The target was a lipocalin/cytosolic fatty-acid binding domain-containing protein from Ditrysia: MYRGILVFLTIYLTTSEAVTNSTNCGYFQADFDLISALGTWHVVAIIPEKLFPDKDVTCYKMEISETDEAGLRWLINRTTHGPQNKSIIADVKGTIVRQRYHTEHPFDVWSKSTAGIKGCFQQVLSLDLDKNRIHKTLAHDAMMQLHIVDSKDGSSPFLMQMLWGKLISVVVYRRNQGITEEQLKPIFELATKIRGPQRLPKICDNPLKDILLQ

The starting design was a helical minibinder of 94 residues: NIDEEIMNFLLKDAEDFAEVLTYYYDDNSKDEYLISHLIYALLASLEVRKKDIKNKKYKALVEKTHKELENAKSLKEAIEVIKKFIKETKKLMQ

Backbone model:
């Protein structure tokens, strides 16, 4: 009994440190409300992932809209791998959202909520590259989570976008451009509580971001 | 054969990711977090799918690729790892 508990705790600690369980968002219950999430968000900071830690932060806009299951199924049917639907679209009722990323090469992500874990979504990436000459729809087994954090100073809320898996990042959004280090500090502390020790955040400071976001 | 179905899924997935990542590399893209998201997505697929592979050679190749991709230091290196996986998988499955 006691040794079984100790082994379980050891396994739990190693998996928690890795924060790599890609199927259930680490069982974190995000504070997510679709109506509050709809519309335009601006990147203000990123807590960078291990893979490319020294890269500059590109400022972009992301738009969240609601869509239906028919739109998501239509997108899945266009994947080059045929039906990858068992890992992406379970026959489970849920919220379907579309995220439009206004980056250098704009792309869409459609995602379906996971039953029982708030704000946890499974995604399908849609990429239109080379002026729509290359269209790819990529399904993957990683989970994305959206967590809304109210600002205590009456300013706009924060949206934390977390990727769950071995190489993890957090993107911090606001309704308005810009953030101070003081405003970011409690968000970084929250990310650390949810996911364990994190790399230092990088504030988005590209003065030409609106041109890049078009 | 379940093992071959899994390896075919990973192969097709890797081919698509290699094409997209090469496009970003050739374009000298500044979208670092999009590129990281793509690499992370492939890593997640390798991690999740390897659990169901019974063939020892297939499983070893997937585990090796996961480790090499996780440790890649650049987009170019990541692409090379993925292309190596594609080549070795095709050879094993001939």
């Amino acid at each position: 009994m006691y040794r079984g508990i100790l082994v379980f705790l050891t396994i739990y600690l190693t998996t928690s440190e890795a924060v790599t369980n890609s199927t259930n968002c680490g069982y974190f219950q995000a504070d997510f409300d679709l109506i509050s999430a709809l519309g335009t968000w601006h990147v203000v900071a990123i807590i960078p992932e291990k893979l490319f830690p020294d890269k500059d932060v590109t400022c972009y806009k992301m738009e969240i809209s609601e869509t239906d299951e028919a739109g998501l199924r239509w997108l899945i049917n266009r994947t080059t791998h045929g039906p990858q639907n068992k890992s992406i679209i379970a026959d489970v009722k849920g919220t379907i959202v579309r995220q439009r990323y206004h980056t250098e090469h704009p792309f869409d992500v459609w995602s379906k909520s996971t039953a029982g874990i708030k704000g946890c979504f499974q995604q399908v990436l849609s990429l239109d590259l080379d002026k729509n000459r290359i269209h790819k729809t990529l399904a993957h087994d990683a989970m994305m989570q959206l967590h809304i954090v109210d600002s205590k100073d009456g300013s706009s809320p924060f949206l934390m976008q977390m990727l769950w898996g071995k190489l993890i990042s957090v993107v911090v959004y606001r309704r308005n451009q810009g953030i101070t280090e003081e405003q970011l500090k409690p968000i970084f502390e929250l990310a650390t509580k949810i996911r364990g020790p994190q790399r230092l955040p990088k504030i988005c400071d590209n003065p030409l971001k609106d041109i890049l976001l078009q | 054969n379940i093992d071959e179905e899994i390896m075919n899924f990973l192969l097709k997935d890797a081919e698509d990711f290699a094409e997209v990542l090469t496009y970003y590399y050739d374009d000298n893209s500044k979208d670092e977090y999009l590129i990281s998201h793509l690499i992370y997505a492939l890593l997640a697929s390798l991690e999740v799918r390897k659990k169901d592979i019974k063939n020892k050679k297939y499983k070893a190749l997937v585990e090796k690729t996961h480790k090499e991709l996780e440790n890649a230091k650049s987009l170019k290196e990541a692409i090379e790892v993925i292309k190596k996986f594609i080549k070795e998988t095709k050879k094993l499955m001939q």

The binder's first helix lay across the target's Leu127, Leu129, Ile134, Lys136 and Leu138, and the loop after it met the target's Glu104 and His105. Helix 2 ran from hydrophobic strand residues of the target, including Phe107, Leu125 and Leu163, to its loops around Asp141 and Leu167. All structures and binding outcomes here were computed, not measured. Each variant was made from, and compared with, the best design up to that point, called the working design.

The first variant, E32K/L34E/H37R, altered helix 2, where Glu32 had rested against the target's Lys55, Leu34 against Phe107, and His37 against Leu125 and Leu163. Predicted binding worsened, and the starting design stayed. The variant could not be placed reliably on the target. Charges facing hydrophobic residues were a plausible cause, though no single mutation could be blamed.

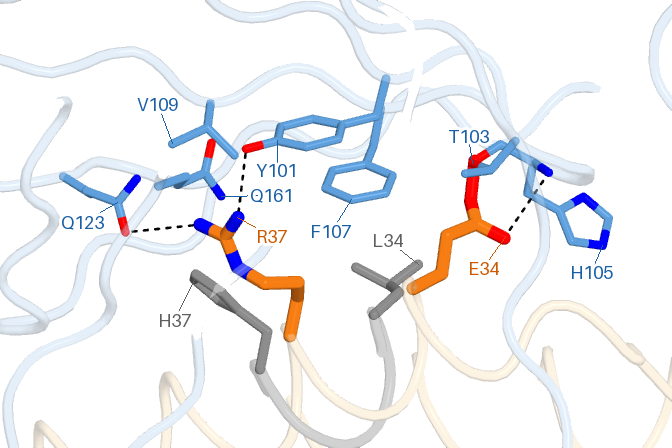
H37R and L34E are shown near the target's Tyr101, Phe107 and Gln123, with old side chains gray, new ones orange and target residues blue. These views use one predicted model apiece and draw its polar contacts as dashes; the text goes by what most predictions agree on, which may be fewer bonds.

In Y23K/L43K/A72S, the binder gave up Tyr23, which had lain against the target's Leu129, Asp130 and Ile134, Leu43, which had touched Leu167, and Ala72, which had grazed Leu51. The combination was strongly unfavorable for predicted binding and was dropped. No dependable binding arrangement emerged, perhaps because lysines suited these largely nonpolar patches poorly.

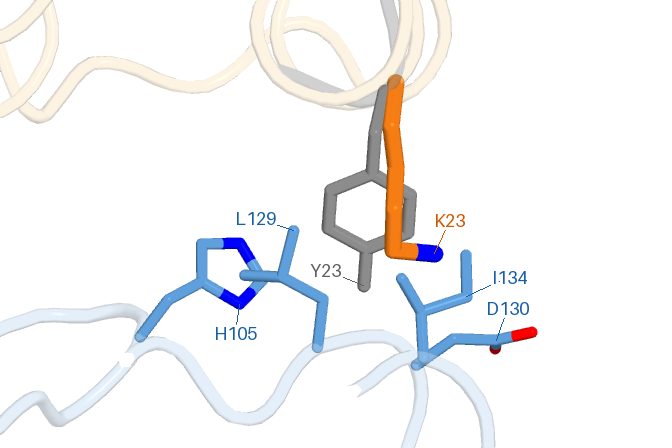
Y23K is overlaid on the earlier design's pose, beside the target's His105, Leu129, Asp130 and Ile134.

R49L replaced the helix 2 arginine that formed a salt bridge with the target's Asp141. Modelled engagement with the target faded, so Arg49 stayed. The variant's position was uncertain, but leucine cannot pair with a carboxylate, which suggested that the salt bridge mattered.

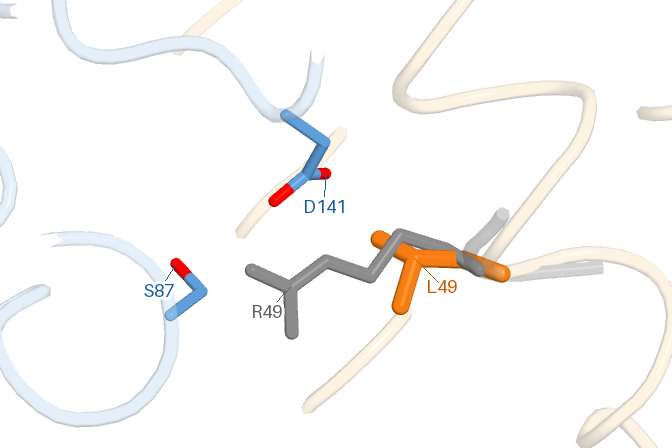
R49L is overlaid on the earlier design's pose, with the target's Ser87 and Asp141.

Y40N changed the middle of helix 2, where Tyr40 had touched the target's Ala142, Leu163 and Leu167 and hydrogen-bonded to the backbone of Trp164 and Gly165. Predicted affinity turned out higher, and this became the working design. Asn40 sat against the target's Gly165 and Leu167 and bonded to the backbone of Lys166 and Leu167. The binder's Ser36 traded a hydrogen bond to the target's Glu49 for contact with Ile168. The short amide probably let the helix settle against this target loop while satisfying its backbone.

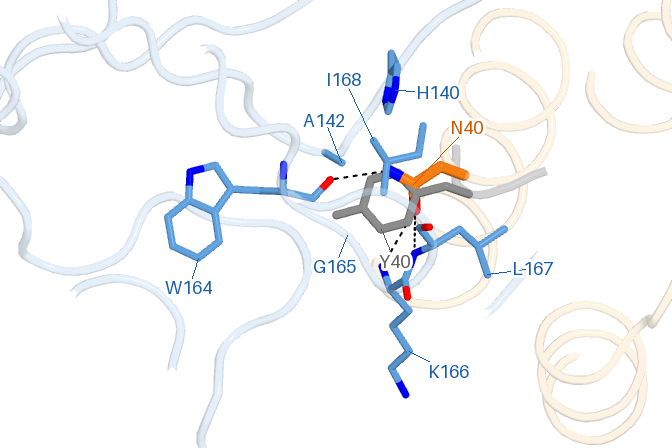
Y40N is shown with the target loop from Trp164 to Ile168.

F9N/V20Q put polar residues into helix 1. Phe9 had only brushed the target's Thr80 to Gly82, whereas Val20 had nestled among the target's Leu127, Leu129 and Lys136. Computed binding held, and neither mutation was kept. Asn9 had no stable partner, Gln20 met the target's His135, and the binder shifted. New hydrogen bonds from its loop to the target's Lys55 and His105 may have offset contacts lost along helix 1.

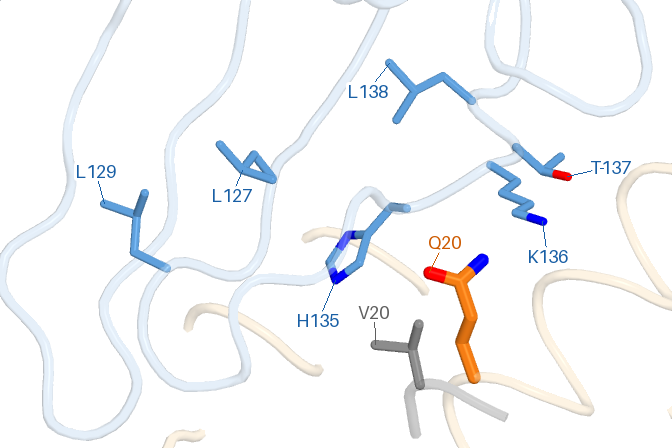
V20Q is shown among the target's Leu127, Leu129, His135 and Lys136.

F9Y added a hydroxyl to the same binder ring at the edge of the target's His81 loop. It was neutral for predicted binding and was not adopted. Tyr9 leaned on His81 more fully, but this peripheral contact apparently added little.

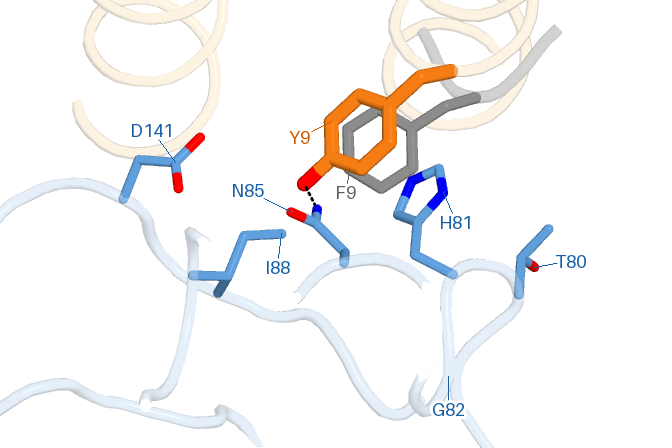
F9Y is shown near the target's Thr80, His81, Gly82 and Ile88.

D16G removed a helix 1 side chain that had touched the target's Leu138 and formed a salt bridge with Lys136. Engagement was predicted to remain steady, and Asp16 was retained. Gly16 scarcely reached the target's Leu138. The bridge may have been dispensable because the binder's Glu19 also paired with that lysine.

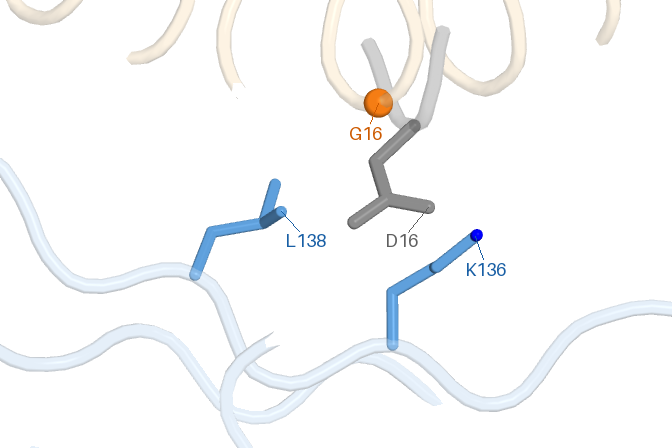
D16G is shown opposite the target's Lys136 and Leu138.

Y33I/S36Y/N40L reworked helix 2. Tyr33 had skimmed the target's Ile168, Ser36 had rested on it, and Asn40 had bonded to the neighboring target backbone. Computed affinity came out lower, and the variant was set aside. Ile33 reached the target's Tyr60, Tyr101 and Phe107, Tyr36 its Leu51 and Phe52, and Leu40 its Leu163. This hydrophobic packing may not have repaid the loss of the asparagine's hydrogen bonds, although the other mutations could also have contributed.

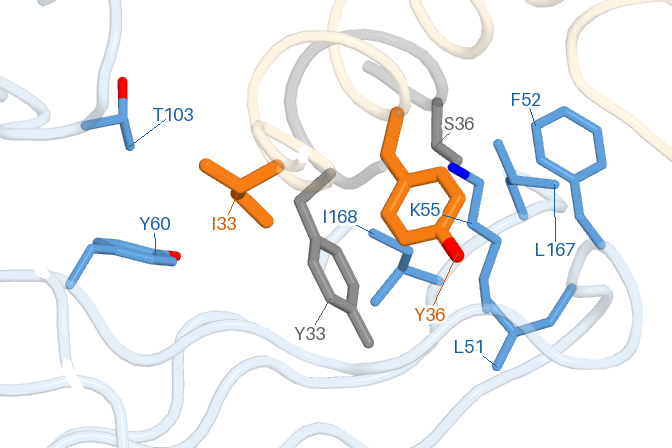
Y33I and S36Y are shown with the target's Leu51, Phe52, Tyr60 and Ile168.

D13L exchanged a helix 1 aspartate that had made only glancing contact with the target's His81. Predicted binding improved, and the mutation joined Y40N in the working design. Leu13 packed against His81, and the binder's Leu34 gained contact with the target's Leu127. A leucine was probably easier to bury here than a carboxylate, which pays heavily to shed its water.

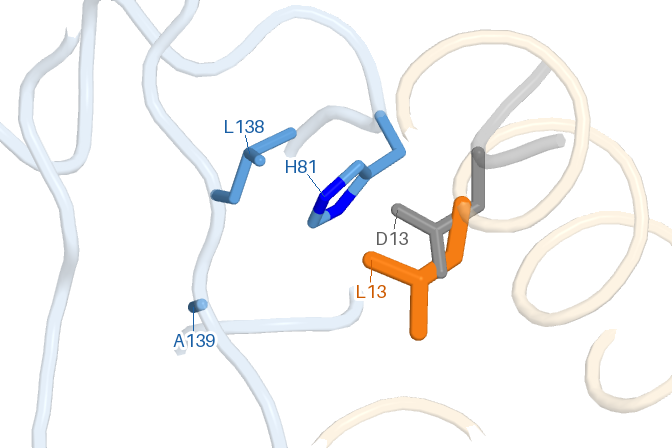
D13L is shown with the target's His81, Leu138 and Ala139.

L75V shortened a helix 4 residue lying just within reach of the target's Phe52. The mutation was neutral for modelled binding and was left out. Val75 did settle against Phe52, but this contact away from the main binding helices seemed to count for little.

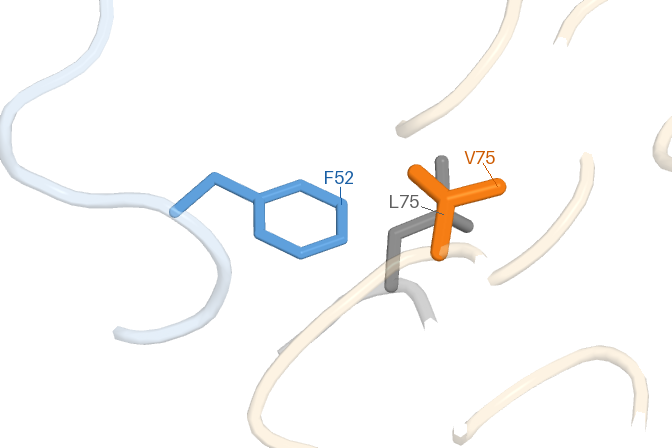
L75V is shown beside the target's Phe52.

R49P/K51N replaced both Arg49, the partner of the target's Asp141, and Lys51, a helix 2 residue with no lasting target contact. Predicted engagement faded sharply, and the working design stood. Neither new residue held on to the target, and the binder's Tyr33 lost the target's Phe107 and Gln161. As with R49L, the salt bridge was gone, and proline, lacking a backbone amide hydrogen, may also have distorted the helix.

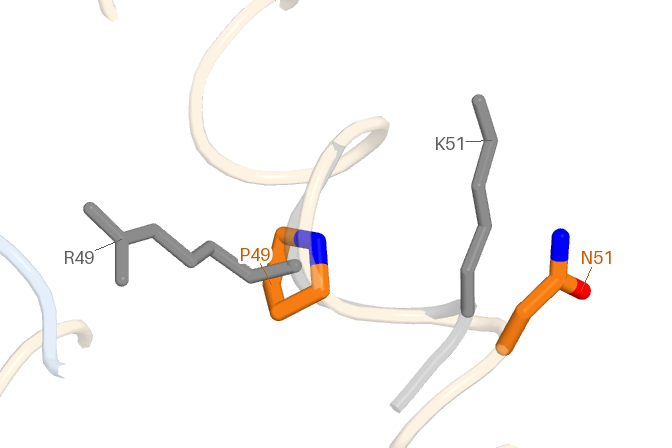
R49P and K51N are shown with the old binder overlaid on the new pose and no target residue near enough to draw.

F9T/L13M/V48L changed binder residues that had by then been touching the target at Gln84 (Phe9), His81 (Leu13), and Thr23 and Asp141 (Val48). Expected affinity was lower, so none was carried forward. Thr9 only grazed the target's Gly82 and Gln84, Met13 grazed its Ala139, and Leu48 kept Asp141 but lost Thr23. Looser packing was the likely cause. Since position 9 had tolerated other residues, suspicion fell somewhat more on positions 13 and 48.

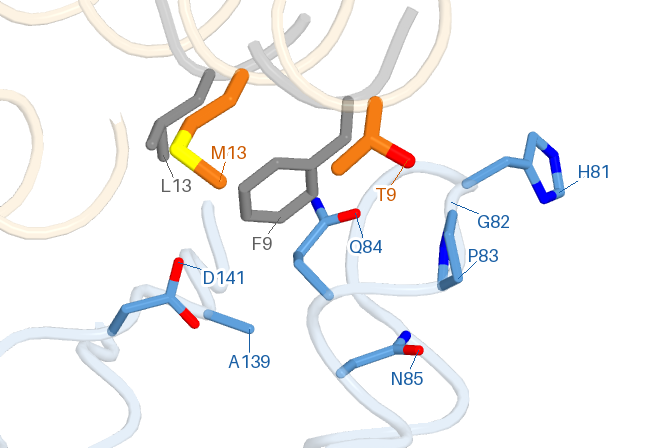
F9T and L13M are shown with the target's His81, Gly82, Gln84 and Ala139.

K30R/L43F altered the binder's loop residue Lys30, whose backbone had bonded to the target's Glu104, and Leu43, which had lain on the target's Leu167. Binding held in the prediction, and the pair was not kept. The Arg30 backbone bonded to the target's Thr58 instead, and Phe43 covered its Lys166 and Leu167. Losses elsewhere, including the contact of binder Val20 with target Lys136, may have cancelled any gain.

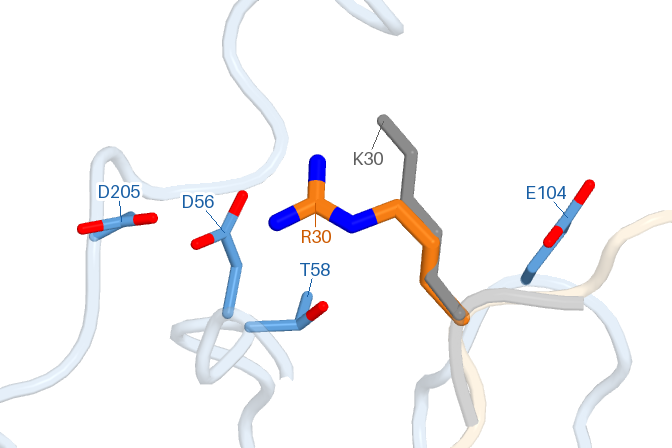
K30R is shown with the target's Asp56, Thr58 and Glu104.

E19R reversed the charge of a helix 1 residue salt-bridged to the target's Lys136. It was unfavorable for predicted binding, and Glu19 stayed. Arg19 placed a positive charge near that lysine, which also lost contact with the binder's Val20. The bridge had disappeared in F9N/V20Q without net cost, so repulsion probably contributed here.

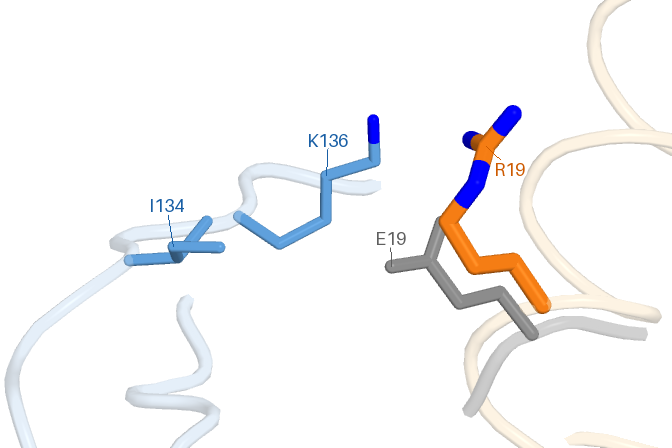
E19R is shown near the target's Ile134 and Lys136.

S45H enlarged a helix 2 serine that had hydrogen-bonded to both the side chain and the backbone of the target's Asp141. Modelled engagement fell steeply, and the serine was retained. His45 packed and bonded at the target's Ala139 instead, while hydrogen bonds to the target's Glu104 and Gln123 vanished elsewhere. The ring was probably too large for the serine's niche and disturbed the wider interface.

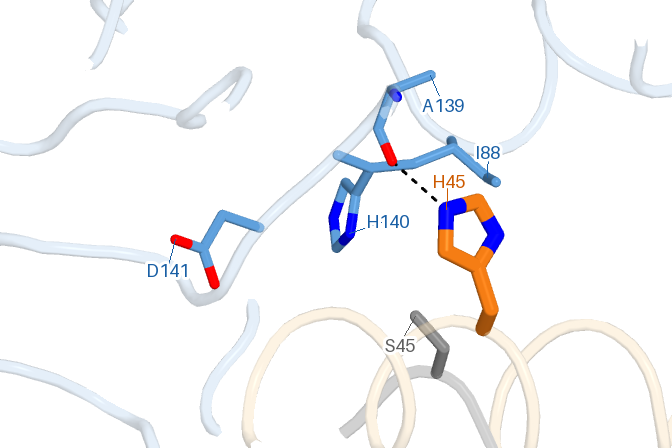
S45H is shown with the target's Ala139, His140 and Asp141.

Y33M/L34I changed neighbors early in helix 2. Tyr33 had come to lie among the target's Tyr60, Tyr101, Phe107 and Val171, with a hydrogen bond to Gln161, while Leu34 touched the target's Phe107 and Leu127. Predicted affinity turned out higher, and both mutations entered the working design. Met33 gave up the hydrogen bond but kept the packing partners and added the target's Leu163. Ile34 touched the same residues as before. Flexible methionine may have fitted the pocket better, although its effect was not isolated.

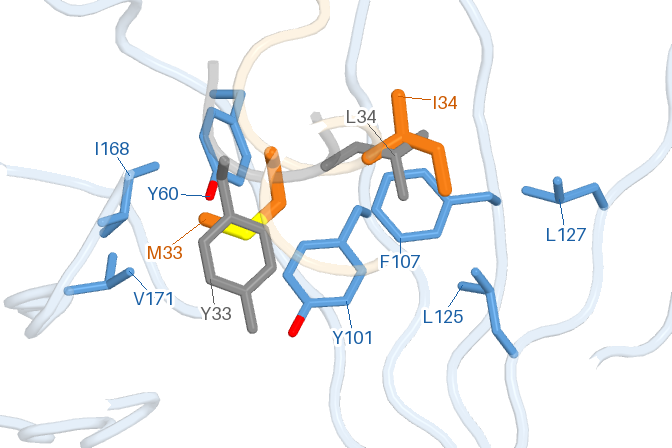
Y33M and L34I are shown among the target's Tyr60, Tyr101, Phe107, Leu127 and Val171.

F17I/Y24L/I34L made two helix 1 aromatics aliphatic and returned position 34 to leucine. Phe17 had no persistent contact at this stage, Tyr24 lay on the target's His105 and Leu129, and Ile34 on its Phe107 and Leu127. Computed binding improved, and the variant became the working design. Ile17 brushed the target's Leu138, Leu24 kept only His105, and Leu34 only Phe107, so the local contacts did not explain the gain. A subtle repositioning may have helped, as the binder's Asp31, His37 and Asn71 gained contacts with the target's Glu104, Tyr101 and Lys50, respectively.

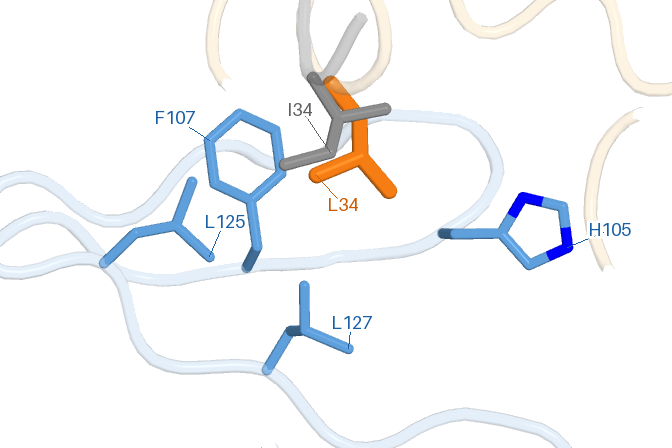
I34L is shown with the target's His105, Phe107, Leu125 and Leu127.

That design, carrying D13L/F17I/Y24L/Y33M/Y40N, was the best overall, with a confidently modelled interface and far better predicted binding than the start: NIDEEIMNFLLKLAEDIAEVLTYLYDDNSKDEMLISHLINALLASLEVRKKDIKNKKYKALVEKTHKELENAKSLKEAIEVIKKFIKETKKLMQ

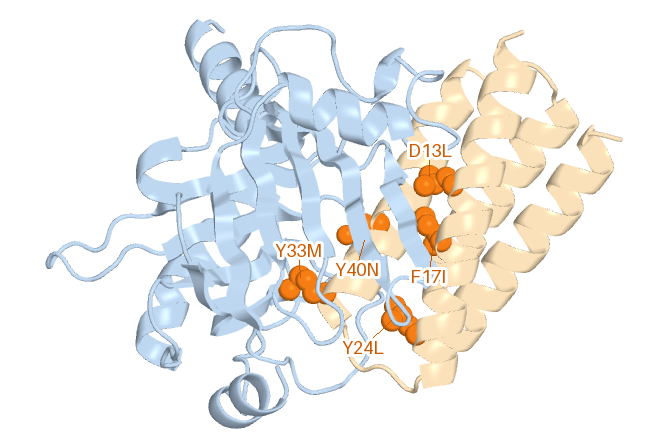
The final complex is shown with the target pale blue, the binder pale orange and side chains that differ from the start as orange spheres.

Taken together, the predictions favored a binder whose helix 2 combined hydrophobic packing with well-placed polar groups. The clearest preferences were a compact asparagine at position 40 for the target backbone around Lys166, and a small serine at 45 and an arginine at 49 for the target's Asp141. Evidence from combined mutations supported methionine at 33 and an aliphatic residue at 34 against the target's Phe107 region. On helix 1, the predictions favored leucine over aspartate at 13 and glutamate over arginine at 19, opposite the target's Lys136, and they accommodated aliphatic residues at 17 and 24. Binder positions 9, 16, 30 and 75 appeared more forgiving.

The changes to avoid, by the same predictions, were bulk at position 45, leucine or proline at 49, and a positive charge at 19. Less certainly, because they were tried only in groups, charged residues were disfavored at binder positions 23, 34, 37 and 43, where the target offered a largely hydrophobic surface.